Side-chain changes in a minibinder against an SCP2 domain protein

The target is the SCP2 sterol-binding domain-containing protein from Saprospiraceae bacterium.

Target sequence: MTVKEFLNNLPNRVEPEALAGKESLFHFEISGEDGGDYTVKIADNQIEVMDGLVGDAKCTVKAKSKNFLKVINGETKAMMAVMMGKVKISNLSEMMEFAKYLGF

Starting minibinder: SEEEEEEEYAREFERFLERKKEKFEELKEENPGVRELVMTLRLGNKIYVFVIRRDGEIELVRTIPLSGEEEEEEQ

In silico complex, binder last:
């Protein structure tokens, strides 16, 4: 499963009711093979995923694709990856609030 | 097990951040002019330096190695 495939499936992983009243915008800057720049917007009881860095992010996630995939496939806990410097997150409080909706 | 230890480390990290976020709310009530709180956490062989801002944002701003593991990362 690629980074793009994973992120584009996020809207299908979350019930709309779970997102009620929640708003955020994340940038994902994934380097390496099959990486890319993505925007994940959480608003209006839904998750929208866009190619590129759109809007002003409340939180930016930076990682090499192989390290990102290890987190989302469960090989490495997200917070452990942060502690090891394999994933960089600009706003930990926002990430912690939205982690389950982002597959972390 | 090793997975249980990693999960425990991650939870300890998260609990620390939550406790300090609560402390900063108290500080802001007592000191309306305070703008941020700089914090450190030693966990394992590293020191993590955080900044928490008035709007609740928490950023990990520095990781300071206490052993040779980080030398390998620089090389």
């Amino acid at each position: 499963m690629t980074v793009k495939e994973f992120l584009n499936n996020l809207p299908n992983r979350v019930e709309p009711e779970a997102l009620a009243g929640k708003e955020s915008l994340f940038h994902f800057e994934i380097s390496g093979e099959d990486g890319g720049d993505y925007t994940v917007k959480i608003a209006d009881n839904q998750i929208e995923v866009m190619d590129g860095l759109v809007g002003d992010a409340k939180c930016t996630v930076k990682a090499k694709s192989k390290n990102f995939l290890k987190v989302i496939n469960g090989e490495t806990k997200a917070m452990m990856a942060v502690m090891m410097g394999k994933v960089k997150i600009s706003n930990l409080s926002e990430m912690m609030e939205f982690a389950k909706y982002l597959g972390f | 097990s090793e997975e249980e230890e990693e999960e425990e480390y991650a939870r300890e990290f998260e609990r620390f951040l939550e406790r300090k976020k609560e402390k900063f709310e108290e500080l802001k009530e007592e000191n309306p002019g305070v703008r941020e709180l700089v914090m450190t956490l030693r966990l394992g062989n590293k020191i993590y330096v955080f900044v928490i801002r008035r709007d609740g944002e928490i950023e990990l701003v520095r990781t300071i190695p206490l052993s040779g593991e980080e030398e390998e990362e620089e090389q």

Every structure and outcome here is a computed view of the interface, and none is a laboratory measurement.

The first trial is p.Glu7Trp + p.Glu57Asn + p.Ile58Val. With these changes, the binder is predicted to underperform the starting design, which remains the template, the best design so far. In the template, Glu7 on helix 1 grazes target Lys77. On strand 3, Glu57 rests against target Asn91, while Ile58 contacts target Leu92 and Ser93 and shares a backbone hydrogen bond with Leu92. The variant has no reliable placement, so its contacts cannot tell us which change is responsible.

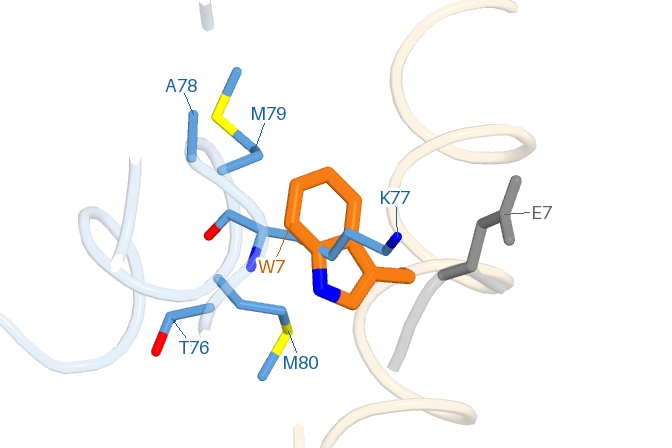
Binder change p.Glu7Trp near target Lys77, Met79 and Met80, with the old side chain gray, the new one orange and target residues blue. Only one of the repeated predictions is pictured each time, with dashes for its possible hydrogen bonds; the description keeps to bonds found in a majority of the models.

With p.Glu7Asp + p.Glu14Ile, binding is expected to decrease relative to the template. Binder Glu14, on helix 1, lies against target Met79 and Met96. Isoleucine might seem a natural partner for methionines, yet the variant's binding mode is uncertain. Both replacements are shorter than glutamate, so lost reach is one possible cause.

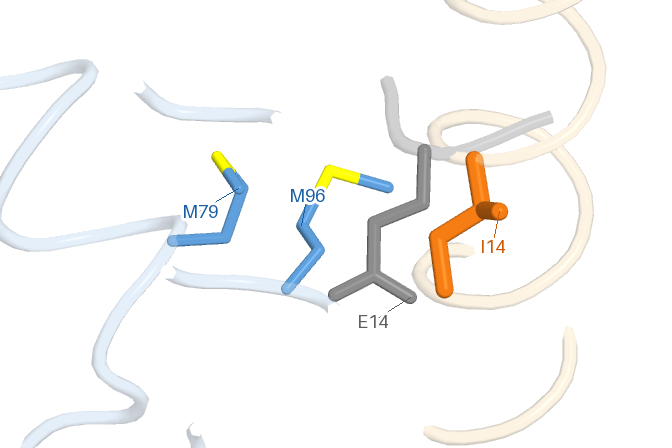
Binder change p.Glu14Ile with target Met79 and Met96.

The modelled interaction of p.Leu43Phe + p.Phe50Tyr loses strength against the template. Binder Leu43 on strand 1 meets target Met83, and binder Phe50 on strand 2 meets target Leu92. The variant cannot be positioned with confidence. Extra bulk or an added hydroxyl may fit these nonpolar contacts poorly.

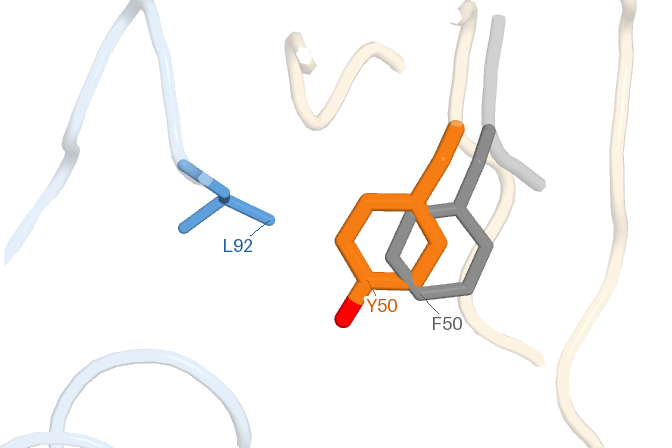
Binder change p.Phe50Tyr with target Leu92.

When it includes p.Glu6Gly + p.Leu17Ala, the binder is predicted to fall behind the template. On helix 1, Glu6 leans on target Met80, and Leu17 on target Leu92 and Met96. No dependable complex emerges after the changes. Both remove packing surface, and glycine may also loosen the helix.

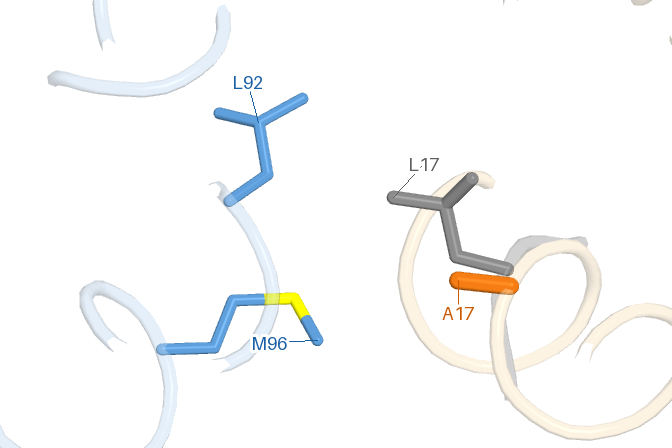
Binder change p.Leu17Ala with target Leu92 and Met96.

Once p.Glu7Gln + p.Glu14Asp + p.Tyr48Met is introduced, binding is expected to decline. Binder Tyr48, on strand 2, ordinarily sits against target Met83, and aromatic rings pair well with methionine sulfur. Losing that ring, or shortening binder Glu14 beside target Met79 and Met96, could be costly, although the new contacts are too uncertain to check.

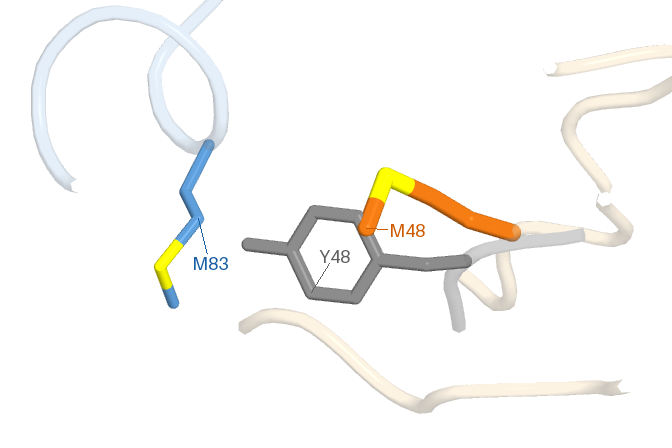
Binder change p.Tyr48Met with target Met83.

The interaction made by p.Glu7Lys + p.Ala10Leu + p.Phe13Tyr is computed to be weaker than the template's. All three positions are on helix 1, where Ala10 touches target Met79 and Phe13 spans target Met79 and Met83. Without a trustworthy arrangement for the variant, we can only suggest causes, such as a positive charge near target Lys77 or a hydroxyl among the methionines.

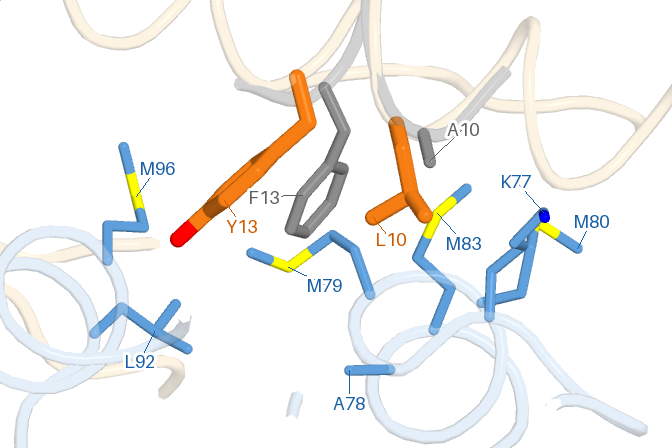
Binder changes p.Ala10Leu + p.Phe13Tyr with target residues including Met79, Met80 and Met83.

Carrying p.Glu57Lys + p.Leu60Asn, the binder is predicted to bind less well than the template. On strand 3, these changes reverse a charge beside target Asn91 and put a polar amide where leucine brushes target Val82 and Leu92. Either could be unfavorable, but the variant's position on the target is unresolved.

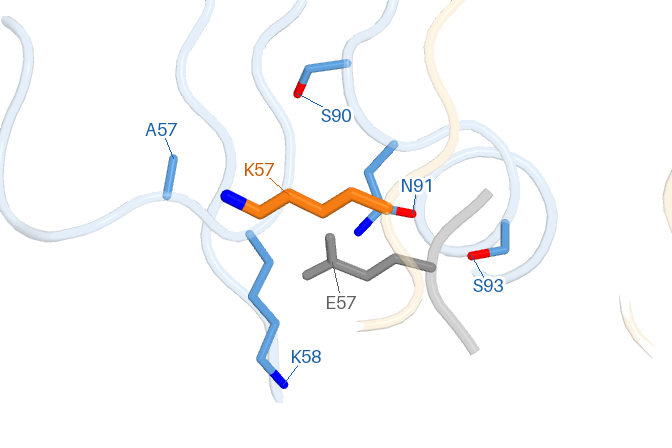
Binder change p.Glu57Lys with target Lys58, Ser90, Asn91 and Ser93.

For p.Glu6Asp + p.Tyr9Phe + p.Phe50Tyr, binding is expected to drop below the template's. The original binder residues contact target Met80, Met83 and Leu92, respectively. Each change is conservative, yet together they leave no credible binding mode. Tyrosine at binder position 50 has now appeared in two losing variants, which makes it suspect without isolating it.

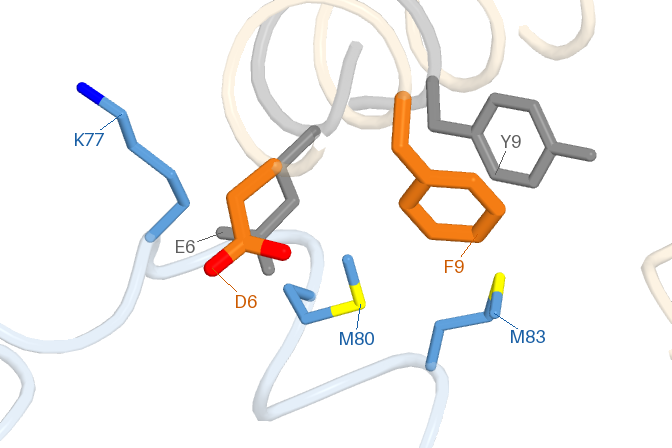
Binder changes p.Glu6Asp + p.Tyr9Phe with target Lys77, Met80 and Met83.

The predicted interaction of p.Ala10Ile + p.Gly56Asp gains strength, and both changes enter the template. Where binder Ala10 reaches only target Met79, isoleucine also meets Lys77 and Met80. On strand 3, Asp56 gives up glycine's backbone hydrogen bond to target Ser93 and merely skims Asn91 and Ser93. The broader nonpolar packing is the likelier benefit, though the two changes are not separated. Size alone is no guarantee, since leucine at position 10 belongs to a losing combination.

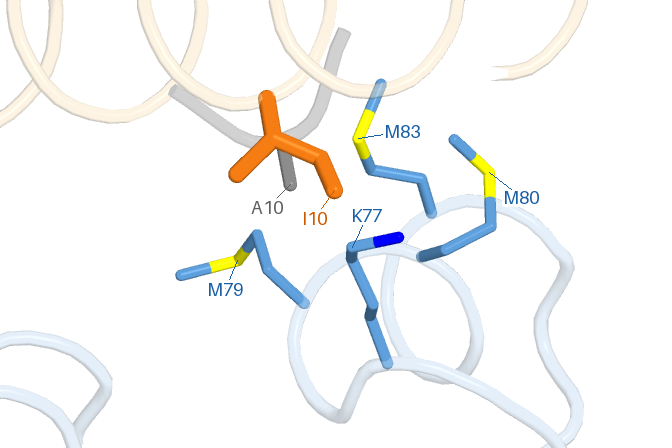
Binder change p.Ala10Ile with target Lys77, Met79, Met80 and Met83.

With p.Glu3Asp + p.Glu59Met + p.Leu60Glu in place, the binder is predicted to fall far short of the new template. Binder Glu3 on helix 1 lies at the edge of target Lys77, and Glu59 on strand 3 rests on target Ser90. Replacing binder Leu60 may force a charge toward the target's nonpolar Val82 and Leu92, but the variant gives no firm geometry to confirm this.

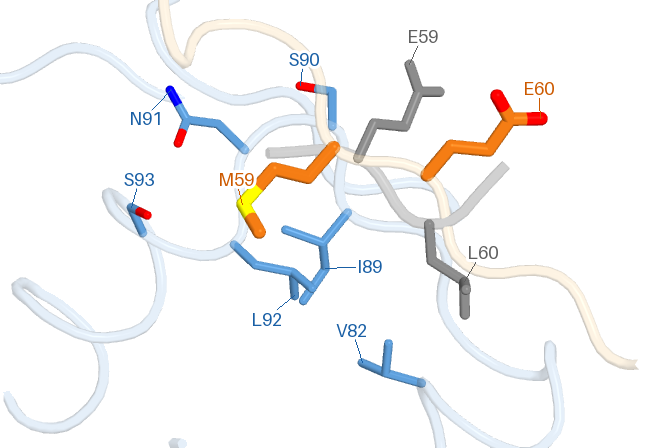
Binder changes p.Glu59Met + p.Leu60Glu with target residues including Val82, Ser90 and Leu92.

Once p.Asp56Ser + p.Glu57Asp is applied, binding is expected to decrease, so the template stands. Binder Asp56 has only marginal contacts, whereas Glu57 lies against target Asn91. The variant's placement is doubtful. Shortening residue 57 or removing a negative charge may matter, and every replacement of Glu57 so far comes in a losing combination.

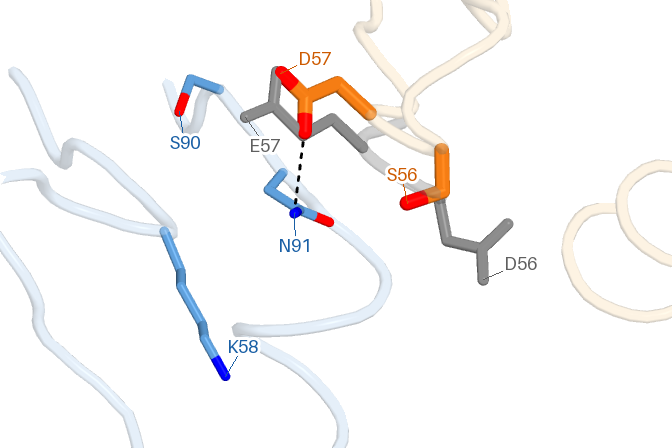
Binder changes p.Asp56Ser + p.Glu57Asp with target Lys58, Ser90 and Asn91.

The modelled interaction of p.Glu6Gln + p.Leu17Phe + p.Glu59Phe loses a great deal of strength. In the template, binder Glu6 forms a salt bridge with target Lys77 and touches Met80. Neutral glutamine cannot keep that bridge, and the new rings at 17 and 59 may crowd target Leu92 and Ser90. These are inferences, as the variant finds no convincing fit.

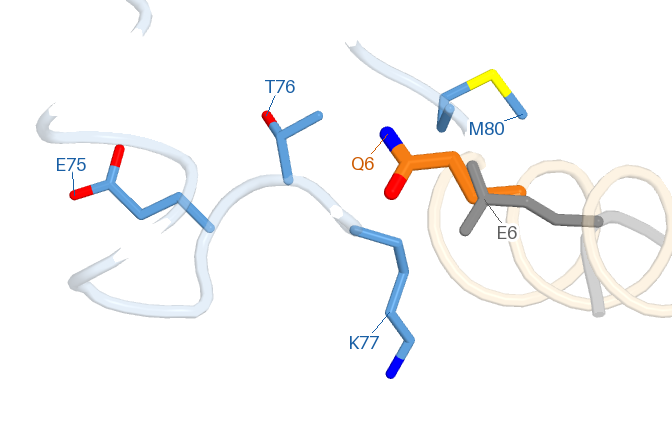
Binder change p.Glu6Gln with target Glu75, Thr76, Lys77 and Met80.

When p.Tyr9His + p.Phe50Leu + p.Glu74Asp is included, the binder is predicted to outbind the template by a wide margin, and all three changes carry forward. His9 on helix 1 and Leu50 on strand 2 only graze target Met83 and Leu92, respectively, where the larger rings sat closely. Loop residue 74 makes no lasting contact before or after. Binder Phe13 now reaches target Leu92, but binder Glu14 leaves target Met79, and binder Ile58 loses its contact with target Ser93 and a backbone hydrogen bond to Asn91. Smaller side chains may let the interface resettle, but the contacts do not explain so large a gain.

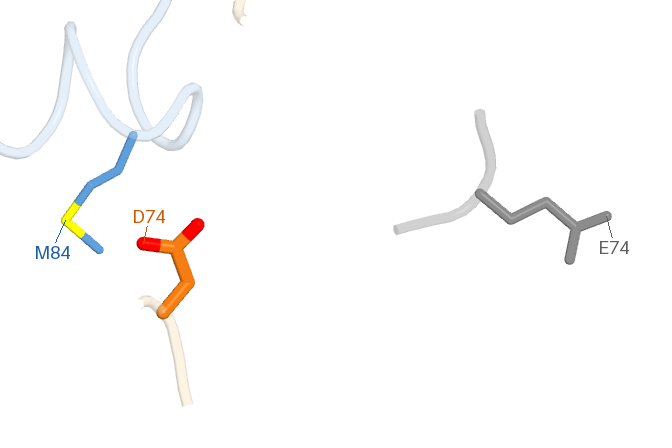
Binder change p.Glu74Asp with target Met84.

With p.Leu17Val + p.Ile58Val, binding is expected to stay about level, and the template is retained. Binder Val17 exchanges leucine's close contact with target Leu92 for light touches on Leu92, Ser93 and Met96. Binder Val58 keeps both its packing and its backbone bond with target Leu92. Meanwhile, binder Glu14, Glu18 and Lys21 pick up target Met79, Met96 and Ser93, respectively, perhaps offsetting the smaller side chains.

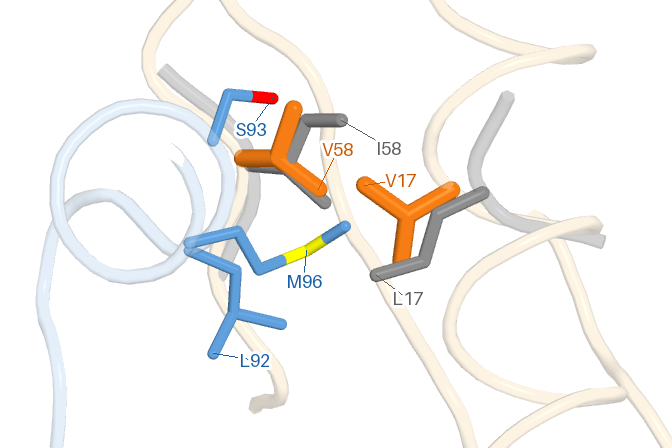
Binder changes p.Leu17Val + p.Ile58Val with target Leu92, Ser93 and Met96.

The computed interaction of p.Arg15Glu + p.Glu18Ile strengthens, making this variant the template. Neither original helix 1 residue engages the target consistently, nor does the new Glu15. Ile18, however, settles against target Met96, and binder Glu14 regains target Met79. Extending the helix's nonpolar face to a methionine plausibly helps, although the charge reversal at 15 could contribute indirectly.

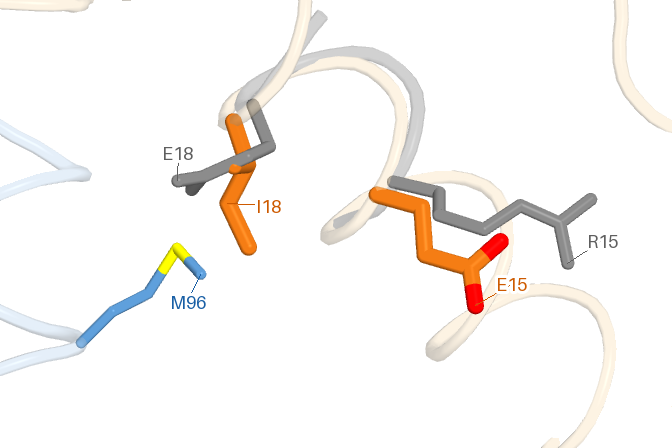
Binder changes p.Arg15Glu + p.Glu18Ile with target Met96.

Bearing p.Glu14Gln + p.Ile52Ala + p.Ile58Val, the binder is predicted to trail the template badly, and the changes are dropped. Binder Gln14 still contacts target Met79 and Met96. Binder Val58 keeps its backbone bond to target Leu92 but loses isoleucine's packing against Leu92 and Ser93. Because Val58 is tolerated alongside Val17, context probably matters. Residue 52 on strand 2 has no persistent target contact in either form, so alanine there might instead undermine the binder's own fold.

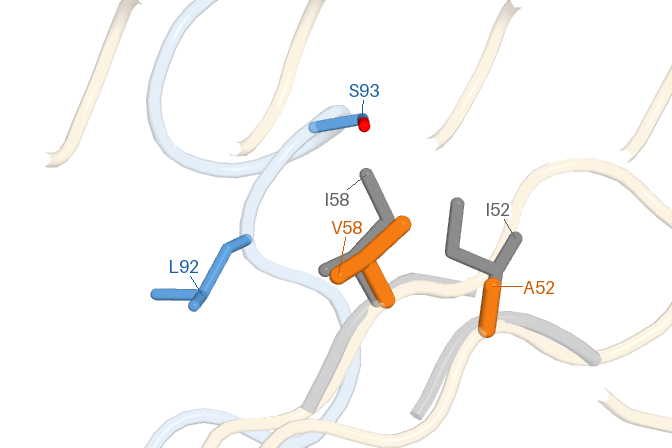
Binder changes p.Ile52Ala + p.Ile58Val with target Leu92 and Ser93.

The best design overall carries p.Tyr9His + p.Ala10Ile + p.Arg15Glu + p.Glu18Ile + p.Phe50Leu + p.Gly56Asp + p.Glu74Asp. Its interface is modelled with confidence, and it is predicted to bind far better than the starting design.

Final sequence: SEEEEEEEHIREFEEFLIRKKEKFEELKEENPGVRELVMTLRLGNKIYVLVIRRDDEIELVRTIPLSGEEEEEDQ

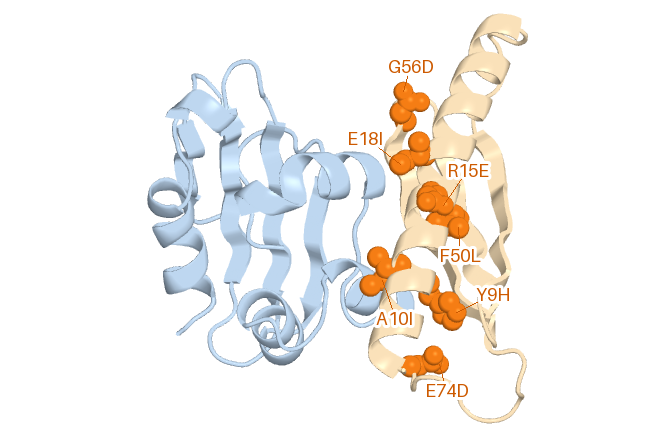
The final complex, with the target pale blue, the binder pale orange and side chains that differ from the start as orange spheres.

The predictions favor a binder that covers the target's methionines and Leu92 with a largely nonpolar helix face. That means branched aliphatic side chains at binder positions 10, 17 and 18, phenylalanine at 13, and long glutamates at 6 and 14 lying along the methionines. At the margins, binder Glu7 forms a salt bridge with target Lys77, and binder Lys21 hydrogen-bonds to target Ser93.

On the binder's sheet, they favor aromatic Tyr48 against target Met83 and Ile58 engaging target Leu92 through both backbone and packing. Binder Glu57, Glu59 and Leu60 flank it, against target Asn91, Ser90 and Val82. Smaller residues at binder positions 9 and 50 do well together. The predictions discourage tyrosine at 50, polar residues at 60, replacing the glutamates at 6, 7, 14, 57 and 59, and trimming Leu17 or Ile52 to alanine. Each of these cautions comes from combined changes, so none is established for a single position.